The target is an ArsR family transcription regulator from Halobacteria.

Target sequence: MSEDPALGDILDLLSDEYARDILAATSTKPMSAQELADECEMSKPTVYRRVERLQAYGLLDEQTEIRTSNNHYSVYTATLSEFSVALDDGSFEASLTRTDDESFPGEGESDTADRFKRMWEDL

Starting antibody Fv, with heavy (HC) and light (LC) chains each numbered sequentially: VH: QVQLQQWGAGLLKPSETLSLTCAVYGGSVIGRSFSWIRQPPGKGLEWIGEIFPDESTDYNPSLKSRVTMSVDTSKNQFSLKVSSVTAADTAVYFCARISLSSPGEEVWGKGTTVTVSS VL: QSVLTQPPSASGTPGQRVSISCSGSSSNIRLLGVWWYQQLPGTAPKLLIFFNSLRPSGVPDRFSGSKSGTSASLAISGLRSEDEADYYCAAELSDENPYVFGTGTKVTVL

The predicted pose of the binder on its target:
Amino acid sequence: MSEDPALGDILDLLSDEYARDILAATSTKPMSAQELADECEMSKPTVYRRVERLQAYGLLDEQTEIRTSNNHYSVYTATLSEFSVALDDGSFEASLTRTDDESFPGEGESDTADRFKRMWEDL
Amino acid sequence: QVQLQQWGAGLLKPSETLSLTCAVYGGSVIGRSFSWIRQPPGKGLEWIGEIFPDESTDYNPSLKSRVTMSVDTSKNQFSLKVSSVTAADTAVYFCARISLSSPGEEVWGKGTTVTVSS
Amino acid sequence: QSVLTQPPSASGTPGQRVSISCSGSSSNIRLLGVWWYQQLPGTAPKLLIFFNSLRPSGVPDRFSGSKSGTSASLAISGLRSEDEADYYCAAELSDENPYVFGTGTKVTVL
């Protein structure tokens, strides 16, 4: 069983400047595909394809807005708060904190590392 | 459960316009992306294009000058036109809703055989 | 020209492992990933693998994917007669060719 291809795949996704620009922009406010295209200077197809990939890894949430100028559209919000990778005795370990998974210390819930493990296992 | 049902004229003469329609059941065309893919007899799959939720489009460069995709929200349908057909356009044509964020929601039509005769 | 090259055929006996390669000239395989489709005779393609190695719900874990550089691989372990089909990789190779299917591989179960 290989964790490295899944970890390597997310690292390759994050090495993509378009994906990082979308995450950065949507971390400050919810944004539509048109707003992302304009602000990040990329085409609509590029935005939609990066958004779909980011959503598949659970790094971006989507909420549908209704009837702006009689159009339906989605807005996107980054859920990635922190991503870190450590080399520990011959293996890479990664941790990821999502904004909607944060909890207070002492609540009895899993810490950030446990939430990261659940995300990887669910994918 | 979303299902796609597709239809269109299956026999064309050279220079005519291929026109195919795909209807969406159990879901809406609004806010979704849709694709067309074709497969010539005995050959592989060829992506034709994609139409996005805002109805912007992206087409295979080798076909771009001849292809138009559109959505009809009142009928819950999307369509493909390929102008100036030749024998090279003979293929099975598939409509699809491809979703990378929700792979269990990927849906394909059953295909429409299109033959371009002499 | 953007091409994803696959071997035209592969074969095995029941229970064996069969691997199918998919190679291109674009760094996009490394960065953006590869999809794998199964096409049974007379049917539409079915998604097996997305983003190199992820499986949709309902796809058996005997189907696995991986990548190295600009090359990706699909492996079928525990080969069964129902796995006899055509297999296609797909990837975004550039903004000018956003999706390309591979040349296809016919898997035969002997």
């Amino acid at each position: 069983m290989s964790e490295d291809p899944a970890l390597g795949d997310i690292l390759d996704l994050l090495s993509d400047e378009y994906a990082r620009d979308i995450l950065a922009a949507t971390s400050t406010k919810p944004m539509s595909a048109q707003e992302l295209a304009d602000e990040c200077e990329m085409s609509k197809p590029t935005v939609y394809r990066r958004v779909e990939r980011l959503q598949a890894y659970g790094l971006l949430d989507e909420q549908t807005e209704i009837r702006t100028s009689n159009n339906h559209y989605s807005v996107y919000t980054a859920t990635l708060s922190e991503f870190s990778v450590a080399l520990d005795d011959g293996s890479f370990e990664a941790s990821l904190t999502r904004t909607d998974d944060e909890s207070f210390p002492g609540e009895g819930e899993s810490d950030t590392a446990d939430r990261f493990k659940r995300m990887w296992e669910d994918l | 459960q979303v299902q796609l049902q597709q239809w269109g004229a299956g026999l064309l003469k050279p220079s005519e316009t291929l026109s195919l329609t795909c209807a969406v059941y159990g879901g809406s065309v609004i806010g979704r992306s849709f694709s067309w893919i074709r497969q010539p007899p005995g050959k592989g799959l060829e992506w034709i294009g994609e139409i996005f939720p805002d109805e912007s489009t992206d087409y295979n460069p080798s076909l771009k000058s001849r292809v138009t995709m559109s959505v009809d929200t009142s009928k819950n349908q999307f369509s493909l036109k390929v102008s100036s057909v030749t024998a090279a356009d003979t293929a099975v044509y598939f409509c699809a809703r491809i979703s990378l964020s929700s792979p269990g929601e990927e849906v394909w039509g059953k295909g429409t055989t299109v033959t371009v005769s002499s | 020209q953007s091409v994803l090259t696959q071997p035209p055929s592969a074969s095995g006996t029941p229970g064996q492992r069969v691997s199918i390669s998919c190679s291109g000239s674009s760094s996009n395989i490394r960065l953006l990933g590869v999809w794998w489709y199964q096409q049974l005779p007379g049917t539409a393609p079915k998604l097996l693998i997305f983003f190199n190695s992820l499986r949709p719900s309902g796809v058996p874990d005997r189907f696995s994917g991986s990548k190295s550089g600009t090359s990706a691989s699909l492996a079928i372990s525990g080969l069964r007669s129902e796995d006899e089909a055509d297999y296609y990789c797909a990837a975004e190779l550039s903004d000018e060719n956003p999706y390309v299917f591979g040349t296809g591989t016919k898997v035969t179960v002997l």

All structures and effects described here are predictions from a structural model, plausible but unverified by experiment.

## Mutant 1: HC p.Ser101Gly

HC Ser101, in CDR-H3, rests against target Gln55, and glycine removes its side chain. Predicted affinity is essentially unchanged. Glycine only grazes Gln55, which suggests that the serine contact contributes little. The starting sequence remains the working design, the reference for each mutant until one improves on it.

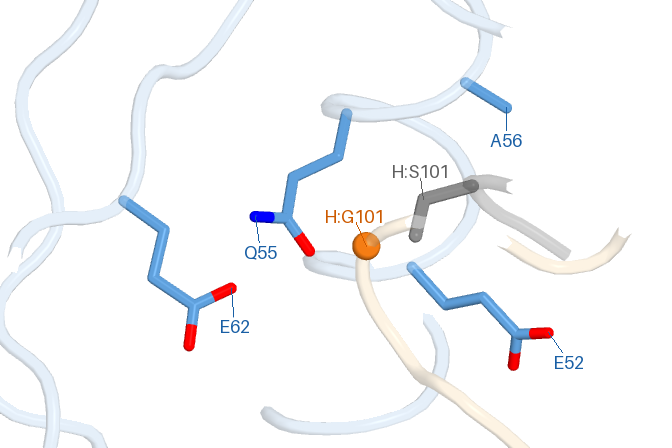
HC p.Ser101Gly near target Glu52, Gln55 and Ala56, with the old residue in gray, the new one in orange and target residues in blue. Throughout, dashed lines are the polar contacts of just the one model drawn; the text counts only contacts that most of the models share.

## Mutant 2: LC p.Ser53Gly

Glycine replaces a CDR-L2 serine that makes only glancing contact with target Asp9. The substitution is predicted to be harmless, and it is not carried forward. Glycine has no lasting target contact, and LC Leu32 loses its packing against target Arg50. Neither contact seems important in this setting.

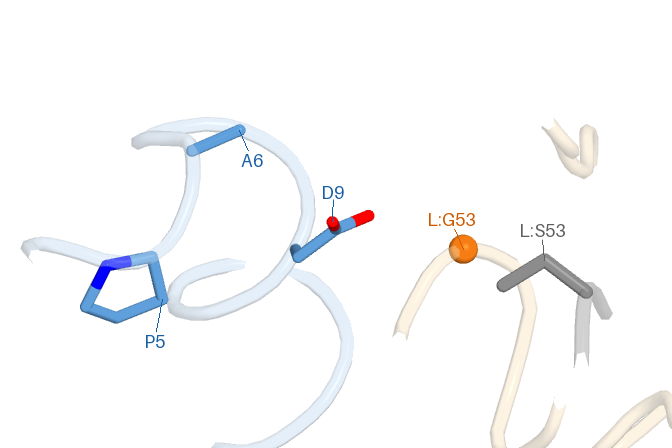
LC p.Ser53Gly beside target Pro5, Ala6 and Asp9.

## Mutant 3: HC p.Asp58Ala

HC Asp58, in CDR-H2, lies against target Pro45 and forms a salt bridge with target Arg49. Trimming it to alanine is predicted neither to strengthen nor to weaken binding appreciably, so aspartate stays. Alanine keeps the Pro45 contact but cannot form the bridge. The charge may be dispensable because HC Glu50 also pairs with Arg49.

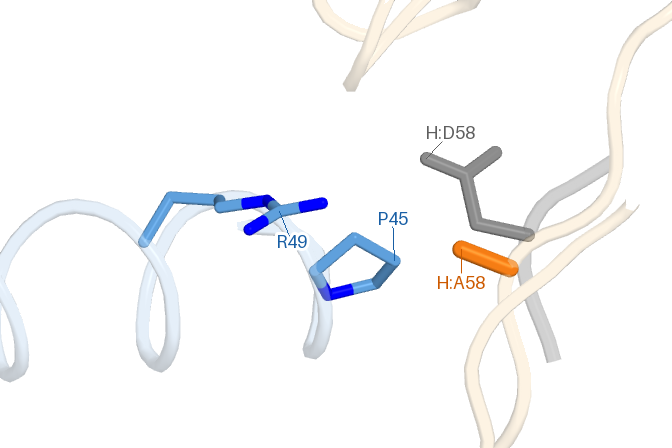
HC p.Asp58Ala with target Pro45 and Arg49.

## Mutant 4: LC p.Leu31His

LC Leu31, in CDR-L1, brushes target Asp12, Leu13 and Ser15. With histidine in its place, predicted affinity stays about level, and the working design is unchanged.

Histidine hydrogen-bonds to target Ser15 and the backbone of target Asp12, and lies against Ser15 and Asp16. Its own backbone bonds to target Arg53. Meanwhile LC Leu32 gains contact with target Arg49, and LC Lys67 loses its salt bridge to target Asp9. The new polar contacts may only repay that loss and the cost of displacing water.

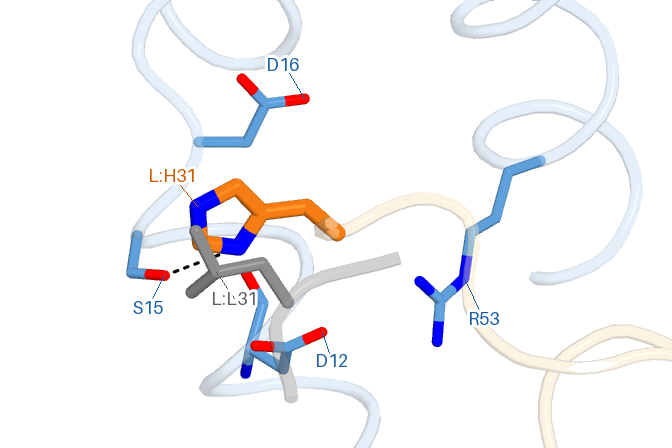
LC p.Leu31His with target Asp12, Ser15, Asp16 and Arg53.

## Mutant 5: HC p.Ser101His

The serine against target Gln55 now becomes a larger histidine. The predicted effect is neutral, and serine is retained. Histidine still meets Gln55, while LC Leu32 loses its packing with target Arg50 and LC Lys67 its bridge to target Asp9. Since glycine, serine and histidine fare alike, side-chain size appears to matter little here.

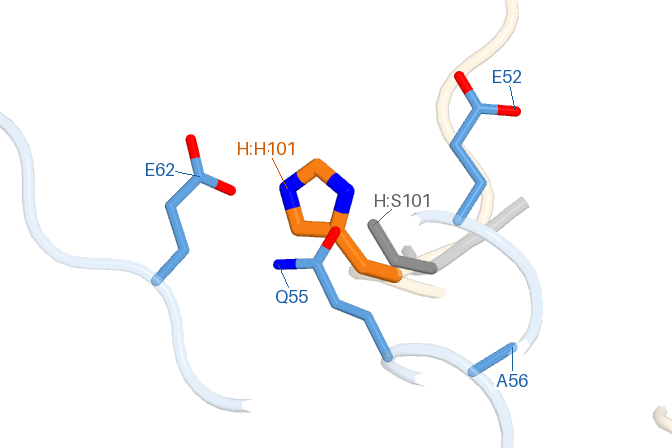
HC p.Ser101His near target Glu52, Gln55 and Ala56.

## Mutant 6: LC p.Asn28Asp

LC Asn28, in CDR-L1, has no persistent contact with the target. Aspartate keeps its shape and adds a negative charge. Predicted affinity increases, and this mutant becomes the working design.

Aspartate does not engage the target either. Elsewhere, the backbone of LC Phe51 gains a hydrogen bond to target Tyr57, while LC Leu32 gives up its packing with target Arg50 and LC Lys67 its bridge to target Asp9. An indirect effect on how the light chain sits is plausible, but the contacts do not establish the cause.

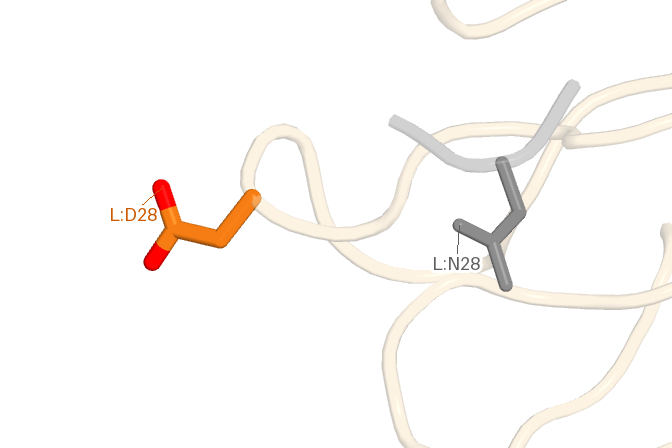
LC p.Asn28Asp, with the previous binder superimposed on the new pose and no target residue near enough to show.

## Mutant 7: HC p.Ile98Leu

HC Ile98, in CDR-H3, just reaches target Glu52. Exchanging it for its isomer leucine is predicted to destabilize the complex, so isoleucine stays. Leucine makes no sustained target contact. So faint a loss hardly explains the result, and the beta-branched isoleucine may instead help to shape the loop.

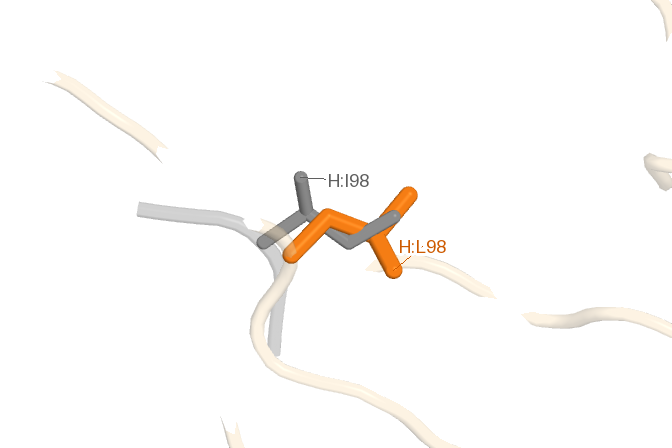
HC p.Ile98Leu, with no target residue close enough to be drawn.

## Mutant 8: LC p.Ser53Gly with LC Asp28

In the working design, which now carries LC Asp28, LC Ser53 hydrogen-bonds to target Asp9. Glycine again takes its place. This time the substitution is predicted to weaken binding, and it is set aside.

Glycine loses touch with Asp9 and the binder shifts. LC Phe51 loses its backbone bond to target Tyr57, and LC Asn52 its packing against Asp9. LC Glu92 gains packing with target Arg49 and LC Glu96 a hydrogen bond to target Thr46, apparently without making up the difference. The contrast with mutant 2 suggests that the serine matters once it is positioned to bond.

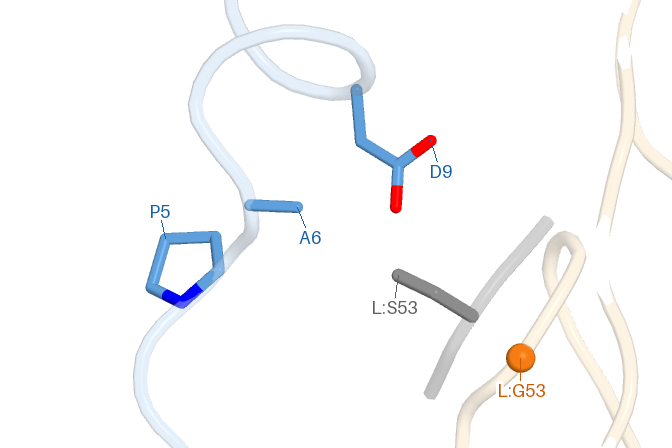
LC p.Ser53Gly in the LC Asp28 background, beside target Pro5, Ala6 and Asp9.

## Mutant 9: LC p.Ser53Tyr

Tyrosine replaces the same serine, offering target Asp9 a hydroxyl on a much larger side chain. Predicted affinity decreases, and serine is kept. Tyrosine both bonds to Asp9 and lies against it, yet LC Asn52 again loses its packing there, and LC Phe51 its backbone bond to target Tyr57. The site probably needs a hydrogen-bond donor small enough to leave its neighbors in place.

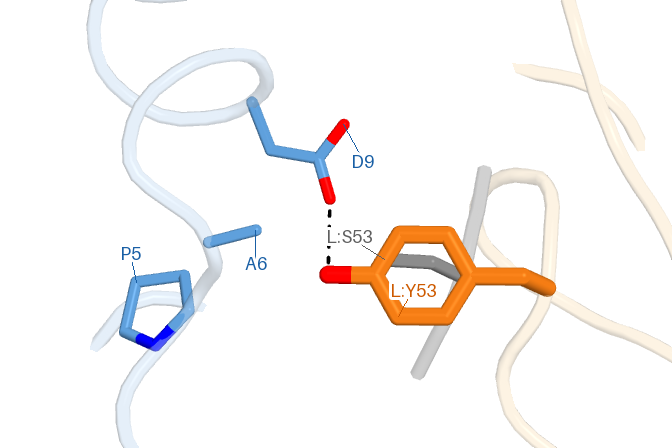
LC p.Ser53Tyr beside target Pro5, Ala6 and Asp9.

## Mutant 10: LC p.Leu54Ile

LC Leu54, in CDR-L2, nestles against target Pro5, Ala56 and Tyr57. Isoleucine moves the branch point closer to the backbone. The substitution is predicted to be harmful and is not adopted.

Isoleucine fails to hold this patch, and the hydrogen bonds from LC Phe51 to target Tyr57 and from LC Ser53 to target Asp9 disappear. HC Leu100 does gain a backbone bond to target Glu52, and LC Leu32 packing with target Arg53. Leucine's shape, beyond its hydrophobicity, seems to keep CDR-L2 seated.

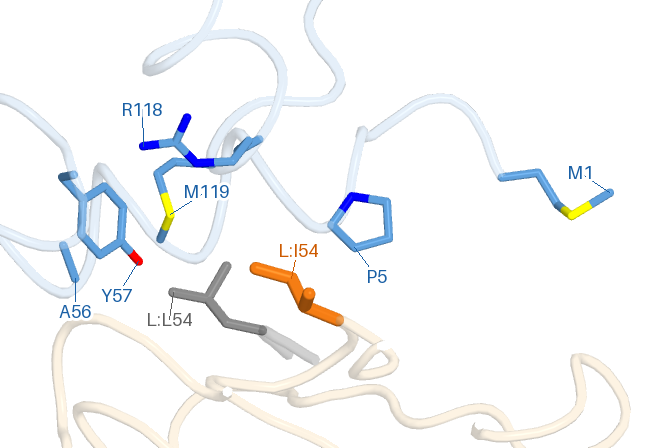
LC p.Leu54Ile among target residues including Pro5, Ala56 and Tyr57.

## Mutant 11: LC p.Gly33Ala

Alanine adds a methyl group at LC Gly33, a CDR-L1 residue with no regular target contact. This is predicted to stabilize the complex, and it joins LC Asp28 in the working design. Alanine likewise stays off the target, but HC Pro103 now meets target Ala56. The methyl may restrict the backbone or support neighboring CDR-H3, although neither explanation is certain.

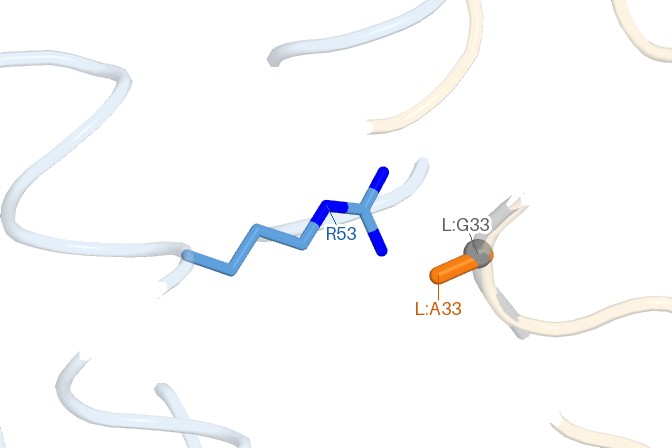
LC p.Gly33Ala with target Arg53.

## Mutant 12: LC p.Leu32Ile

LC Leu32 hydrogen-bonds through its backbone to target Arg53. Replacing it with isoleucine is predicted to strengthen binding, and the working design takes on this substitution too.

The backbone bond persists, and the new contacts arise in CDR-L3. LC Asp95 hydrogen-bonds to target Tyr18 and forms a salt bridge with target Arg49, against which LC Pro98 also settles. Isoleucine probably adjusts the packing between loops, presenting acidic CDR-L3 to this basic part of the target.

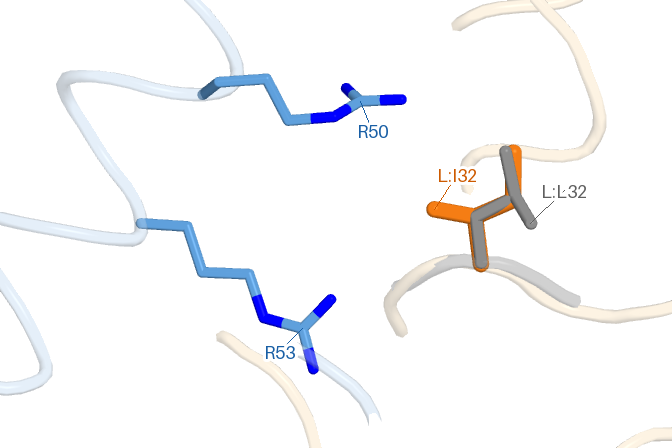
LC p.Leu32Ile with target Arg50 and Arg53.

## Mutant 13: HC p.Phe52Ile

The ring of HC Phe52, in CDR-H2, lies against target Pro45 and Tyr48. With isoleucine here, predicted affinity decreases, so phenylalanine stays. Isoleucine keeps those partners and adds target Lys44, but HC Asp54 parts from Tyr48, and HC Pro103 from target Gln55 and Ala56. A flat aromatic face likely fits the proline and tyrosine rings better than a branched chain does.

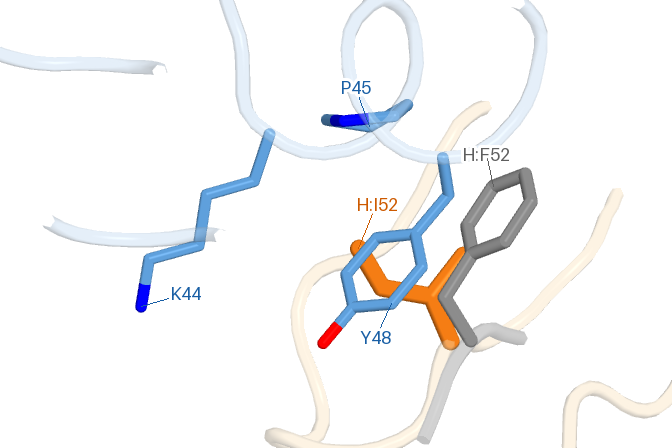
HC p.Phe52Ile with target Lys44, Pro45 and Tyr48.

## Mutant 14: HC p.Phe52Val

Valine, smaller still, replaces the same ring against target Pro45 and Tyr48. It is predicted to weaken binding, and the working design stands.

Valine touches target Lys44, Pro45 and Tyr48, and HC Glu50 gains a salt bridge to target Arg49. However, HC Asp54 and HC Leu100 lose their packing with Tyr48, and HC Pro103 with target Gln55. Both aliphatic mutants suggest that the ring helps to maintain the surrounding heavy-chain contacts.

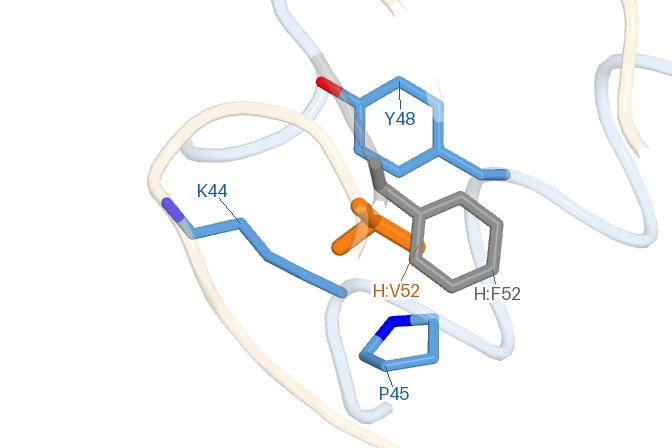
HC p.Phe52Val with target Lys44, Pro45 and Tyr48.

## What the predictions favor

The best design of the series combines LC p.Asn28Asp, p.Leu32Ile and p.Gly33Ala. Its modelled interface is confident, and its predicted affinity is far higher than that of the starting design.

Final sequences: VH: QVQLQQWGAGLLKPSETLSLTCAVYGGSVIGRSFSWIRQPPGKGLEWIGEIFPDESTDYNPSLKSRVTMSVDTSKNQFSLKVSSVTAADTAVYFCARISLSSPGEEVWGKGTTVTVSS VL: QSVLTQPPSASGTPGQRVSISCSGSSSDIRLIAVWWYQQLPGTAPKLLIFFNSLRPSGVPDRFSGSKSGTSASLAISGLRSEDEADYYCAAELSDENPYVFGTGTKVTVL

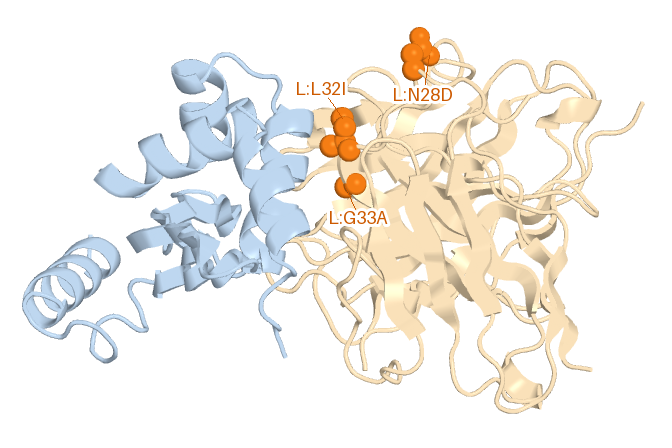
The final complex, with the target in pale blue, the binder in pale orange and side chains that differ from the start as orange spheres.

The predictions favor closely fitted hydrophobic side chains. Target Pro45 and Tyr48 prefer aromatic HC Phe52, with HC Pro53 and HC Leu100 also covering Tyr48. Target Ala56 and Tyr57 receive LC Phe51 and LC Leu54, with HC Pro103 alongside at Ala56.

Around these patches, the model pairs complementary polar groups. Acidic HC Asp54 meets target Lys44, while LC Glu92 and LC Asp95 serve the target's Arg49 and Arg50 region. Basic LC Arg55 and LC Lys67 face target Glu3 and Asp12, respectively, and small donors at LC Asn52 and LC Ser53 bond to target Asp9. Most of these pairings are not tested directly, and the charge of HC Asp58 appears dispensable in the starting design. In CDR-L1, LC Asp28, Ile32 and Ala33 are favored, apparently for their indirect effects.

The predictions argue against smaller aliphatic residues at HC 52, against swapping leucine and isoleucine at HC 98 or LC 54, and against glycine or tyrosine at LC 53 once its serine bonds to the target. They offer no clear reward for resizing HC 101 or for adding polar contacts with histidine at LC 31.